# Mutating a nanobody against a Microbacterium LacI family regulator

The target is a LacI family DNA-binding transcriptional regulator from an unclassified Microbacterium, possibly just one domain of it.

Target sequence: MSGERAPTIEDVATAAHVSRSTVSRVINHDPRVSFAVWEAVTRAIQELAYIPDPSAQALARRRGAAPGAEPDAGPV

Starting nanobody, numbered sequentially along the chain: QVQLQESGGGLVQAGGSLRLSCAASGRTSSILSIAWFRQTPGKEREFVAAITWANGITLYADSVKGRLTISRGNAKNTVSLQMNVLKPDDTAVYYCAALLLGSPPGFHYWGQGTQVTVSS

Backbone model:
């Protein structure tokens, strides 16, 4: 580890001015989240480079954070 | 700056399906998210669905839950809106809009709109 602290869900919550549980709802695609809250949280996620899935974070480190496959538009 | 172009609108019978597409060009690396809105005459634009550009986090309006699906499109720099079990009440002009990282909150870049008409 480089010693640099990775962003946390609490950091996202603070940046978006919402609770940690609200951040979790957005990440888990909860349909009851308002657009304003969704916008604030997703902006904070991107600005902080927060990776919400530990498995995806581990994969991103392995690949040097390069984007993976194209969006899966095939199966219905 | 970013340009957006909608496609896929048209006339369809109730119960039918359409797939709308939003193609982005310009400074697409700045896109945080793409959203779809719709508008009928005499009403304000209504939020339909949104998806983040990088990681695919979605949000849907309650009015469309279970019938519409937003996703990144198969083509580069596109977002799709799959619309199933269409109802006459879905008749509207559908707009895609972009939220950019580093800009003020809200959507500042809009497409020209595509008409969806659902006949009974």
């Amino acid at each position: 580890m480089s010693g640099e602290r990775a962003p946390t869900i609490e950091d996202v919550a603070t940046a978006a001015h919402v609770s940690r549980s609200t951040v979790s709802r957005v990440i888990n695609h909860d349909p009851r989240v308002s657009f304003a809250v969704w916008e604030a949280v997703t902006r904070a996620i991107q600005e902080l480079a927060y990776i919400p899935d530990p498995s995806a974070q581990a994969l991103a480190r392995r690949r040097g954070a390069a984007p993976g496959a194209e969006p899966d538009a095939g199966p219905v | 700056q970013v340009q957006l172009q909608e496609s896929g609108g048209g006339l369809v019978q109730a119960g039918g399906s359409l797939r709308l597409s939003c193609a982005a060009s310009g400074r697409t690396s700045s896109i945080l998210s793409i959203a779809w809105f719709r508008q009928t005459p005499g009403k304000e634009r209504e939020f339909v669905a949104a998806i983040t550009w990088a990681n695919g986090i979605t949000l849907y309006a309650d009015s469309v839950k279970g019938r519409l699906t937003i996703s990144r499109g198969n083509a580069k720099n596109t977002v799709s809106l799959q619309m199933n079990v269409l109802k006459p009440d879905d008749t509207a002009v559908y707009y895609c809009a972009a939220l950019l990282l580093g800009s003020p909150p809200g959507f500042h870049y809009w497409g020209q709109g595509t008409q969806v008409t659902v006949s009974s």

However plausible they look, the structures and binding effects below are computed predictions, not measurements.

## Pro104Val

The starting nanobody is the first reference, meaning the best design so far. Its Pro104, in CDR3, only grazes target Arg43. With valine there, predicted binding is essentially unchanged. Val104 makes no lasting contact with the target, so the proline ring probably contributes little.

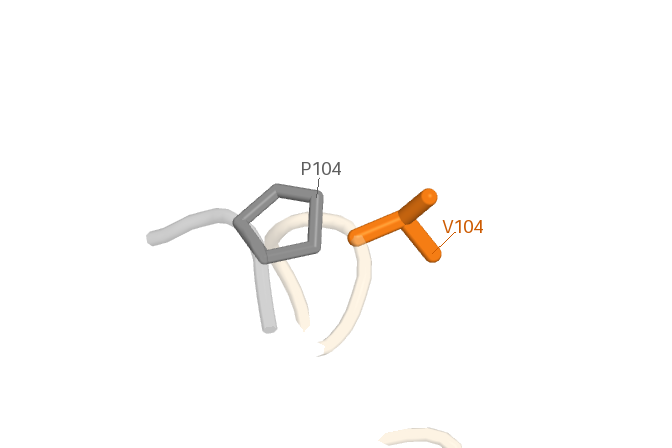
Pro104Val, with the old side chain in gray and the new one in orange; target residues, blue in these close-ups, are too distant to appear. Dashes in these pictures mark polar contacts in a single prediction; a bond that most other predictions lack is treated as absent in the text.

## Leu99Lys

Leu99 in CDR3 rests against target Glu39. The lysine mutant is predicted to bind about as well as the reference. Lys99 keeps the packing and forms a salt bridge with Glu39, while binder Asn55 picks up target Pro52. However, the new positive charge also sits near target Arg43, and that repulsion may cancel the benefit.

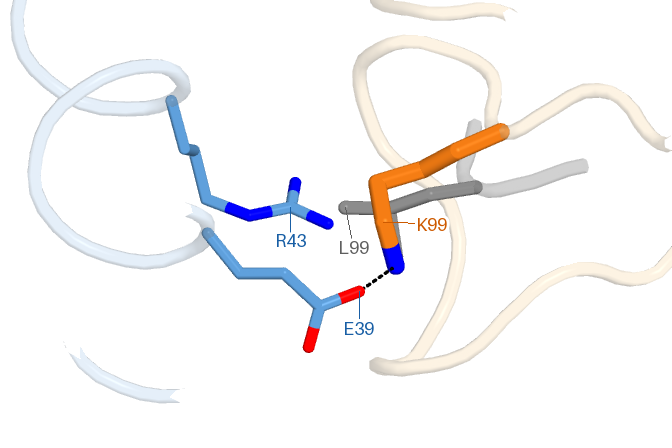
Leu99Lys with target Glu39 and Arg43.

## Phe107Tyr

Phe107, also in CDR3, packs against target Phe35. Adding a hydroxyl makes no real difference to predicted binding. Tyr107 holds the same contact, and framework Phe37 joins it on Phe35. The aromatic ring, common to both residues, seems to be what matters.

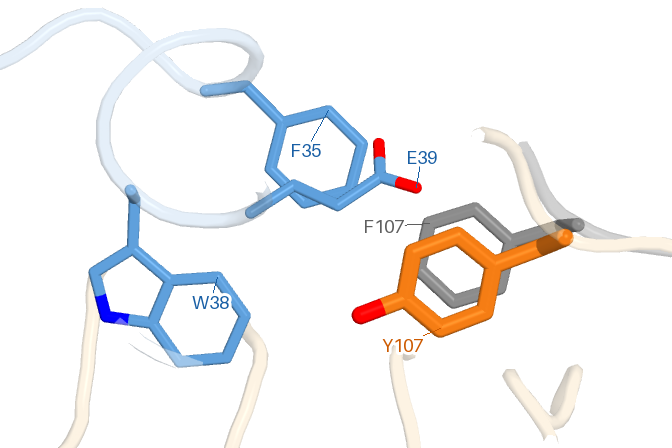
Phe107Tyr with target Phe35, Trp38 and Glu39.

## Pro104Phe

This mutant puts a large aromatic group in place of the proline that brushes target Arg43. Predicted binding stays level. Like valine, phenylalanine finds no steady partner, which suggests there is no hydrophobic pocket within reach.

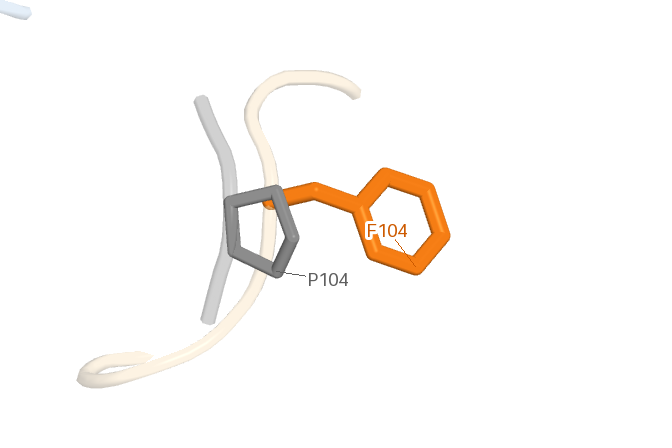
Pro104Phe, with no target residue near enough to draw.

## Leu101Pro and Pro105Leu

In CDR3, Leu101 lies against target Glu47, and Pro105 lightly touches target Glu39 and Arg43. Together, the mutations are predicted to weaken binding, and the reference stays. The mutant has no reliable docked structure to inspect. Proline restricts the backbone, so adding one and removing another could reshape the loop, but neither mutation can be blamed individually.

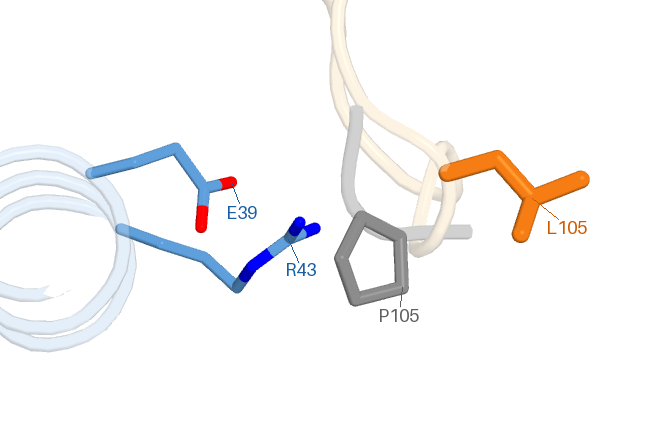
Pro105Leu with target Glu39 and Arg43.

## Ala50His and Ile57Thr

Both positions are in CDR2, where Ala50 sits against target Trp38 and Ile57 against target Val26. This mutant is predicted to bind much more weakly. It cannot be placed on the target with confidence. Histidine may be too large for the space beside Trp38, threonine may give Val26 too little nonpolar surface, or both.

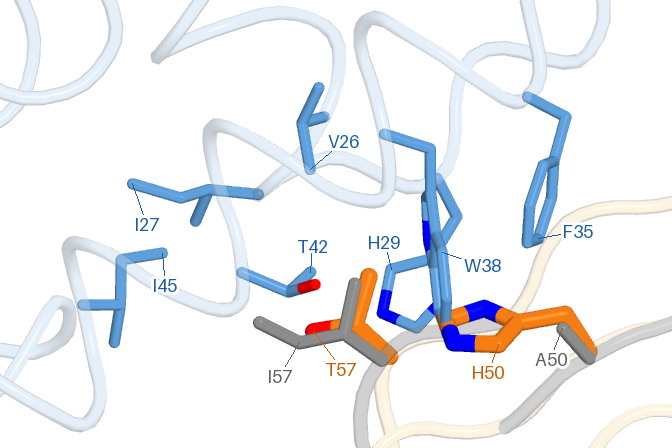
Ala50His and Ile57Thr overlaid on the reference pose, with target residues including Val26 and Trp38.

## Ile51Val and Leu101Ile

Binder Ile51 in CDR2 has only a glancing contact with target Trp38, while Leu101 packs on target Glu47. These conservative mutations leave predicted binding where it was, and neither is kept. Val51 still skims Trp38, and Ile101 leans on target Gln46 instead. Trading one modest contact for another plausibly comes out even.

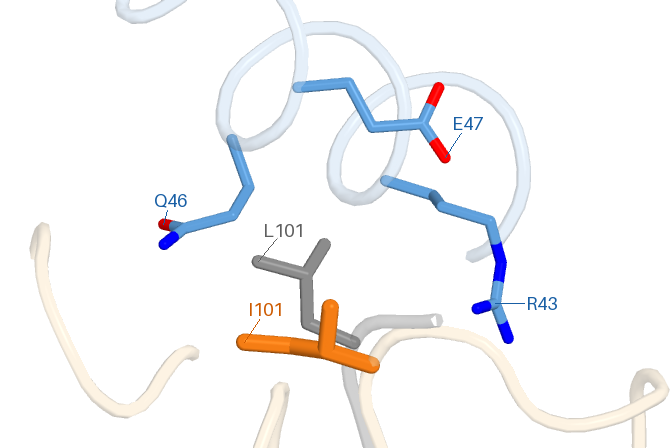
Leu101Ile with target Arg43, Gln46 and Glu47.

## Trp53Met

Trp53 in CDR2 has no persistent contact with the target. Replacing it with methionine is predicted to strengthen binding, and this mutant becomes the reference. Met53 has no persistent contact either, so the contacts do not explain the gain. An indirect effect on the loop's shape is possible, but that is a guess.

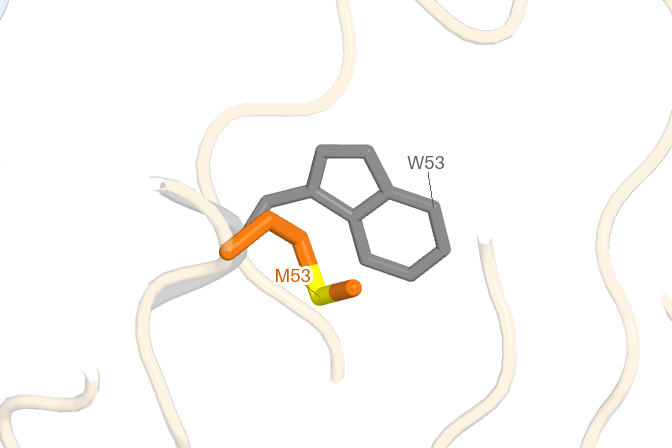
Trp53Met, with no target residue close enough to show.

## Leu32Arg and Asn55Gly

Leu32 in CDR1 lies across Thr42, Arg43 and Gln46 of the target helix, while Asn55 in CDR2 just reaches target Ile45 and Pro52. The pair is predicted to weaken binding sharply.

Arg32 forms a salt bridge with Glu39, hydrogen-bonds to Thr42 and still packs on Arg43 and Gln46. Gly55 loses touch with the target, and binder Ile57 gains Thr42. Arg32 brings its charge close to Arg43, which may outweigh the new bonds, though glycine could also loosen CDR2.

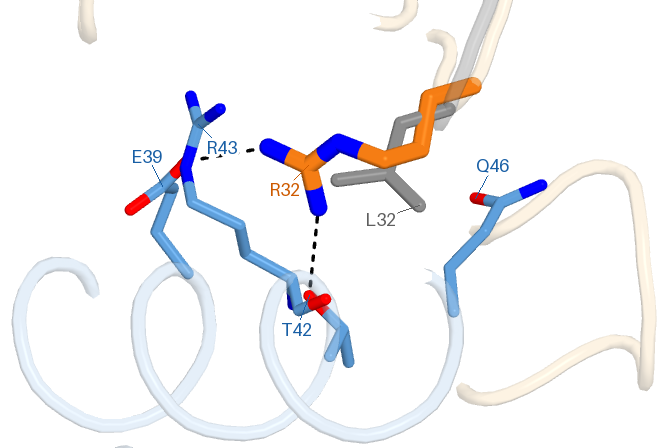
Leu32Arg with target Glu39, Thr42, Arg43 and Gln46.

## Asn55Phe

Here Asn55, with its faint contacts to target Ile45 and Pro52, is mutated alone. The mutant is predicted to bind neither more tightly nor more weakly. Phe55 packs against target Ile45, Ile51 and Pro52, a sensible hydrophobic match, yet the contacts do not reveal why this brings no gain.

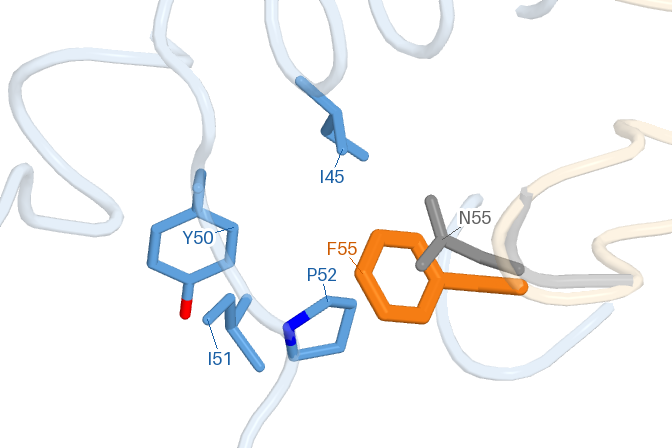
Asn55Phe with target Ile45, Tyr50, Ile51 and Pro52.

## Leu32Val

This mutation shortens the leucine that spans target Thr42, Arg43 and Gln46. Predicted binding holds steady. Val32 reaches only Gln46, while binder Phe37 gains contact with target Phe35. The leucine's full reach appears dispensable, at least when the replacement is small and uncharged.

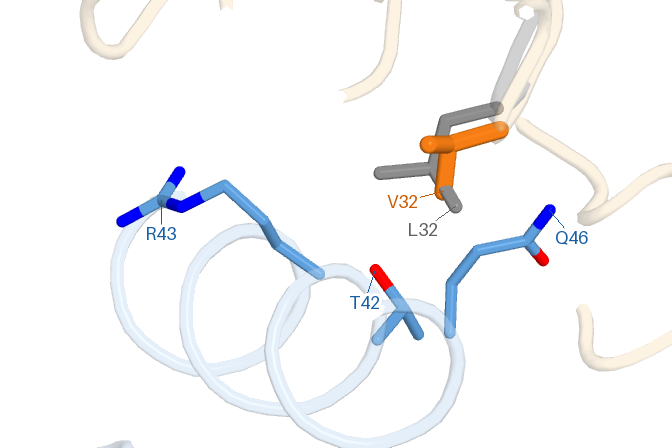
Leu32Val with target Thr42, Arg43 and Gln46.

## Leu99Asn

Leu99, still packed against target Glu39, now becomes asparagine. The mutant is predicted to bind more tightly and takes over as the reference, with Met53 retained.

Asn99 hydrogen-bonds to both Glu39 and Arg43 of the target. Elsewhere, binder Phe37 gains target Phe35, and binder Ser103 loses its backbone hydrogen bond to Arg43. A neutral amide can both donate and accept hydrogen bonds, so it probably suits these oppositely charged neighbors better than nonpolar leucine or positive lysine.

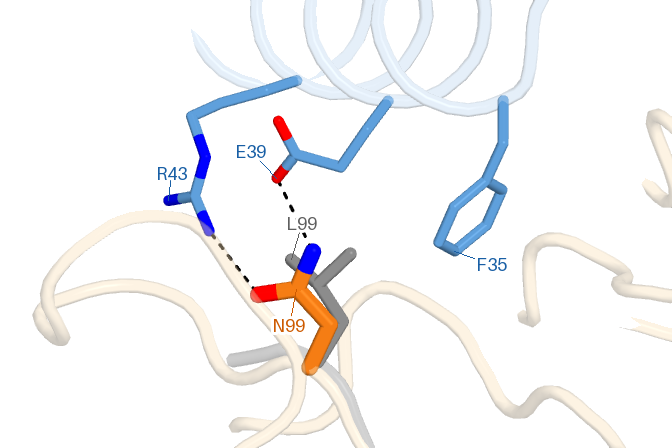
Leu99Asn with target Phe35, Glu39 and Arg43.

## Leu101Arg and Pro104Arg

In the current reference, Leu101 packs on target Gln46 and Pro104 grazes target Arg43. Arginine at both positions is predicted to strengthen binding, and both are carried into the new reference.

Arg101 hydrogen-bonds to the backbone of Gln46, and Arg104 makes a backbone hydrogen bond with Arg43. Binder Leu32 adds a backbone hydrogen bond to Gln46 and packing on target Glu47, while binder Thr52 reaches Gln46. In exchange, Asn99 loses its bond to Arg43, and binder Thr58 gives up packing on target His29 and a backbone bond to target Trp38. A better grip around the end of the helix may explain the gain, but the credit cannot be divided between the arginines.

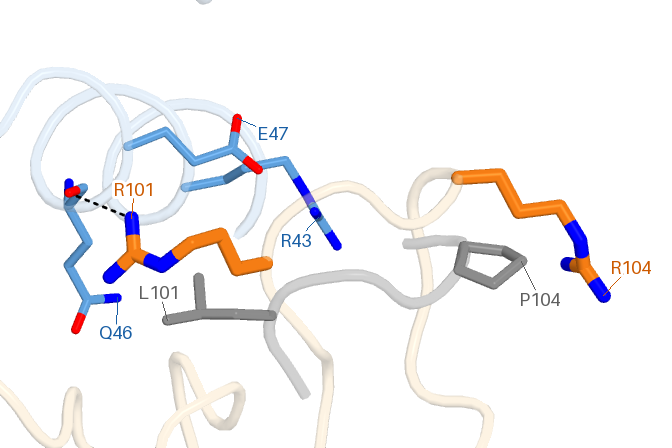
Leu101Arg and Pro104Arg with target Arg43, Gln46 and Glu47.

## Asn55Phe with Asn99, Arg101 and Arg104

Asn55 now skims target Ile45, Gln46, Tyr50 and Pro52. In this background, phenylalanine again leaves predicted binding about the same. Phe55 settles against target Ile51 and Pro52. Getting this result in both backgrounds suggests that the patch is peripheral and that covering it earns little.

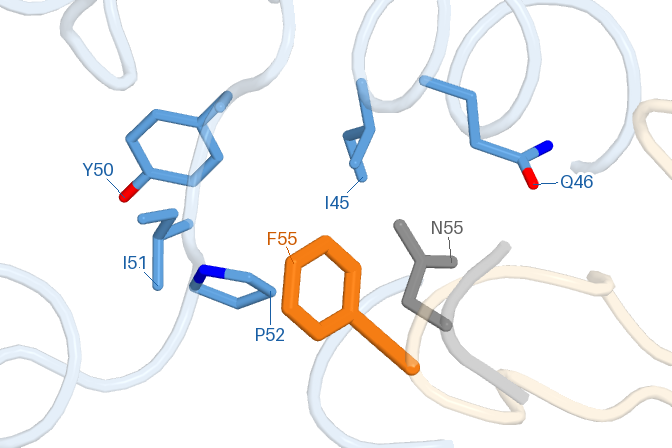
Asn55Phe with target Ile45, Gln46, Tyr50, Ile51 and Pro52.

## Ile57Asn and Arg101Lys

Ile57 packs on target Val26 and Thr42, and Arg101 bonds to the backbone of target Gln46. The double mutant is predicted to bind far more weakly. No dependable pose emerges. Asparagine is a poor partner for valine, and lysine may not reproduce arginine's hydrogen-bonding geometry. Both mutants with a polar residue at 57 fare badly, which points toward that position, although each carries a second mutation.

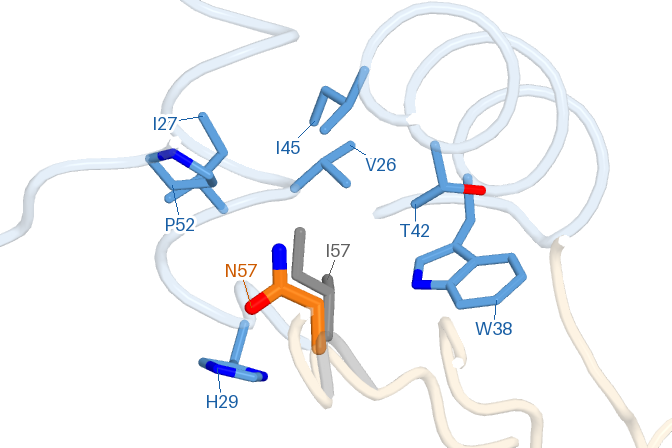
Ile57Asn overlaid on the reference pose, with target residues including Val26, Trp38 and Thr42.

## Thr52His

Binder Thr52 in CDR2 nestles against target Trp38, Thr42 and Gln46. Histidine here is predicted to weaken binding severely. The mutant has no trustworthy placement on the target. Since this is the only mutation, a likely reading is that the ring cannot fit where threonine meets the helix.

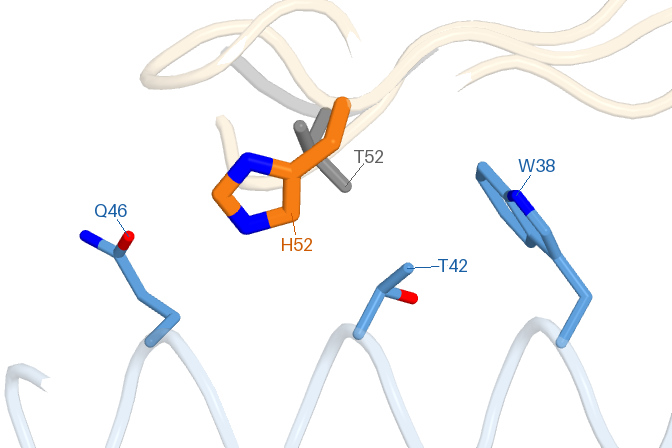
Thr52His with target Trp38, Thr42 and Gln46.

## Thr52Glu

The same threonine, against target Trp38, Thr42 and Gln46, becomes a flexible, negatively charged glutamate. This mutant too is predicted to bind much more weakly.

Glu52 keeps the packing and even hydrogen-bonds to Gln46, but the nanobody shifts. Binder Ala54 and Arg101 lose their hydrogen bonds to Gln46, and Leu32 comes away from target Glu47. As with histidine, extra size is the likely problem, perhaps compounded by partly burying a charge.

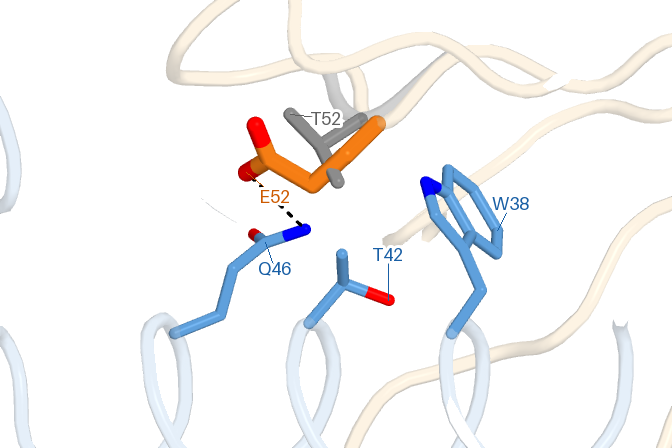
Thr52Glu with target Trp38, Thr42 and Gln46.

## Leu32Trp

Leu32 now packs on target Arg43, Gln46 and Glu47 and makes a backbone hydrogen bond with Gln46. With tryptophan in its place, the nanobody is predicted to bind far more weakly. Its position on the target becomes uncertain. Given that valine is tolerated in an earlier background and the arginine mutant is not, limited room is a reasonable inference.

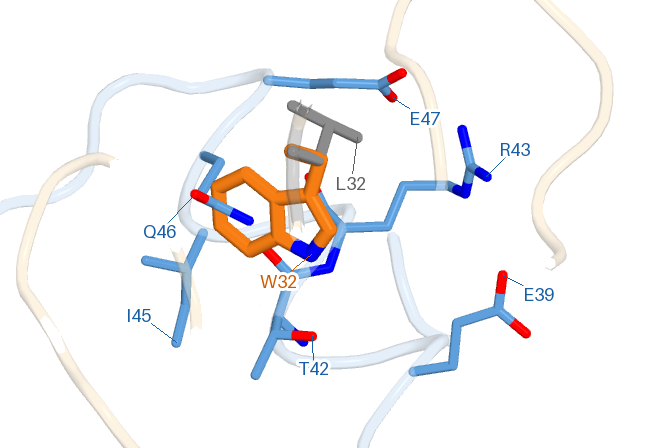
Leu32Trp overlaid on the reference pose, with target residues including Arg43, Gln46 and Glu47.

## Asn99Tyr

Asn99 hydrogen-bonds to target Glu39. Exchanging it for tyrosine is predicted to weaken binding greatly. Tyr99 packs against Glu39 and target Arg43 without that bond, and the pose moves, costing binder Leu32 its packing on Arg43 and Glu47 and its backbone bond to Gln46. Leucine and lysine both fit here earlier, so the broad, rigid ring is probably what displaces the nanobody.

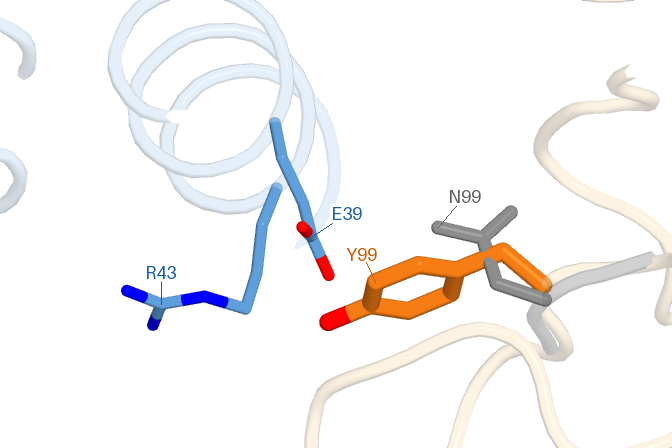
Asn99Tyr with target Glu39 and Arg43, the reference binder overlaid on the mutant's pose.

## What the predictions favor for this target

The best design carries Trp53Met, Leu99Asn, Leu101Arg and Pro104Arg. It is predicted to bind much more tightly than the starting nanobody, with a confidently modelled interface.

Final sequence: QVQLQESGGGLVQAGGSLRLSCAASGRTSSILSIAWFRQTPGKEREFVAAITMANGITLYADSVKGRLTISRGNAKNTVSLQMNVLKPDDTAVYYCAANLRGSRPGFHYWGQGTQVTVSS

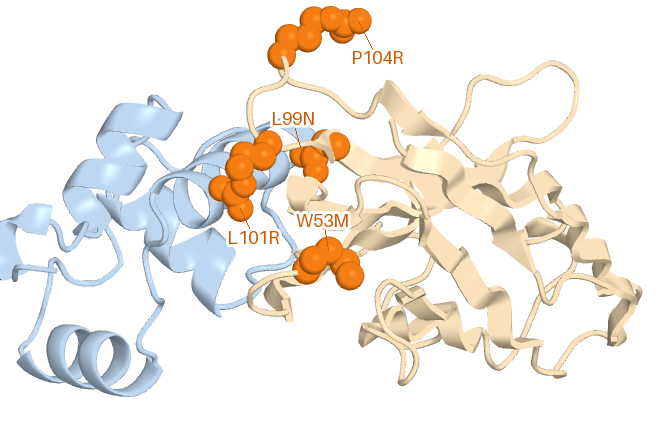
The final complex, with the target in pale blue, the binder in pale orange and the mutated side chains as orange spheres.

The modelled interface follows one target helix. At its hydrophobic end, binder Phe37, Phe47, Leu59 and Phe107 surround target Phe35, and tyrosine also serves at 107. Binder Ser33, Ala50, Thr52 and Leu59 cover target Trp38. Nearby, binder Ile57 meets target Val26 and Thr42, and Thr58 hydrogen-bonds to target His29. The predictions favor a small residue at binder position 52 and, less certainly, a small one at 50 and a hydrophobic one at 57.

Further along, target Glu39, Arg43, Gln46 and Glu47 take hydrogen bonds, often involving the binder's backbone. Here the predictions favor a compact, neutral amide at 99, the arginines at 101 and 104 taken together, and a modest aliphatic residue at 32. Methionine is preferred to tryptophan at 53 for reasons that remain unclear, while extra hydrophobic packing at 55 earns nothing.

The main thing to avoid is added bulk at binder positions 32, 52 and 99. Salt bridges to target Glu39 also deserve caution, since both seen here bring a positive charge near Arg43 and neither mutant improves predicted binding.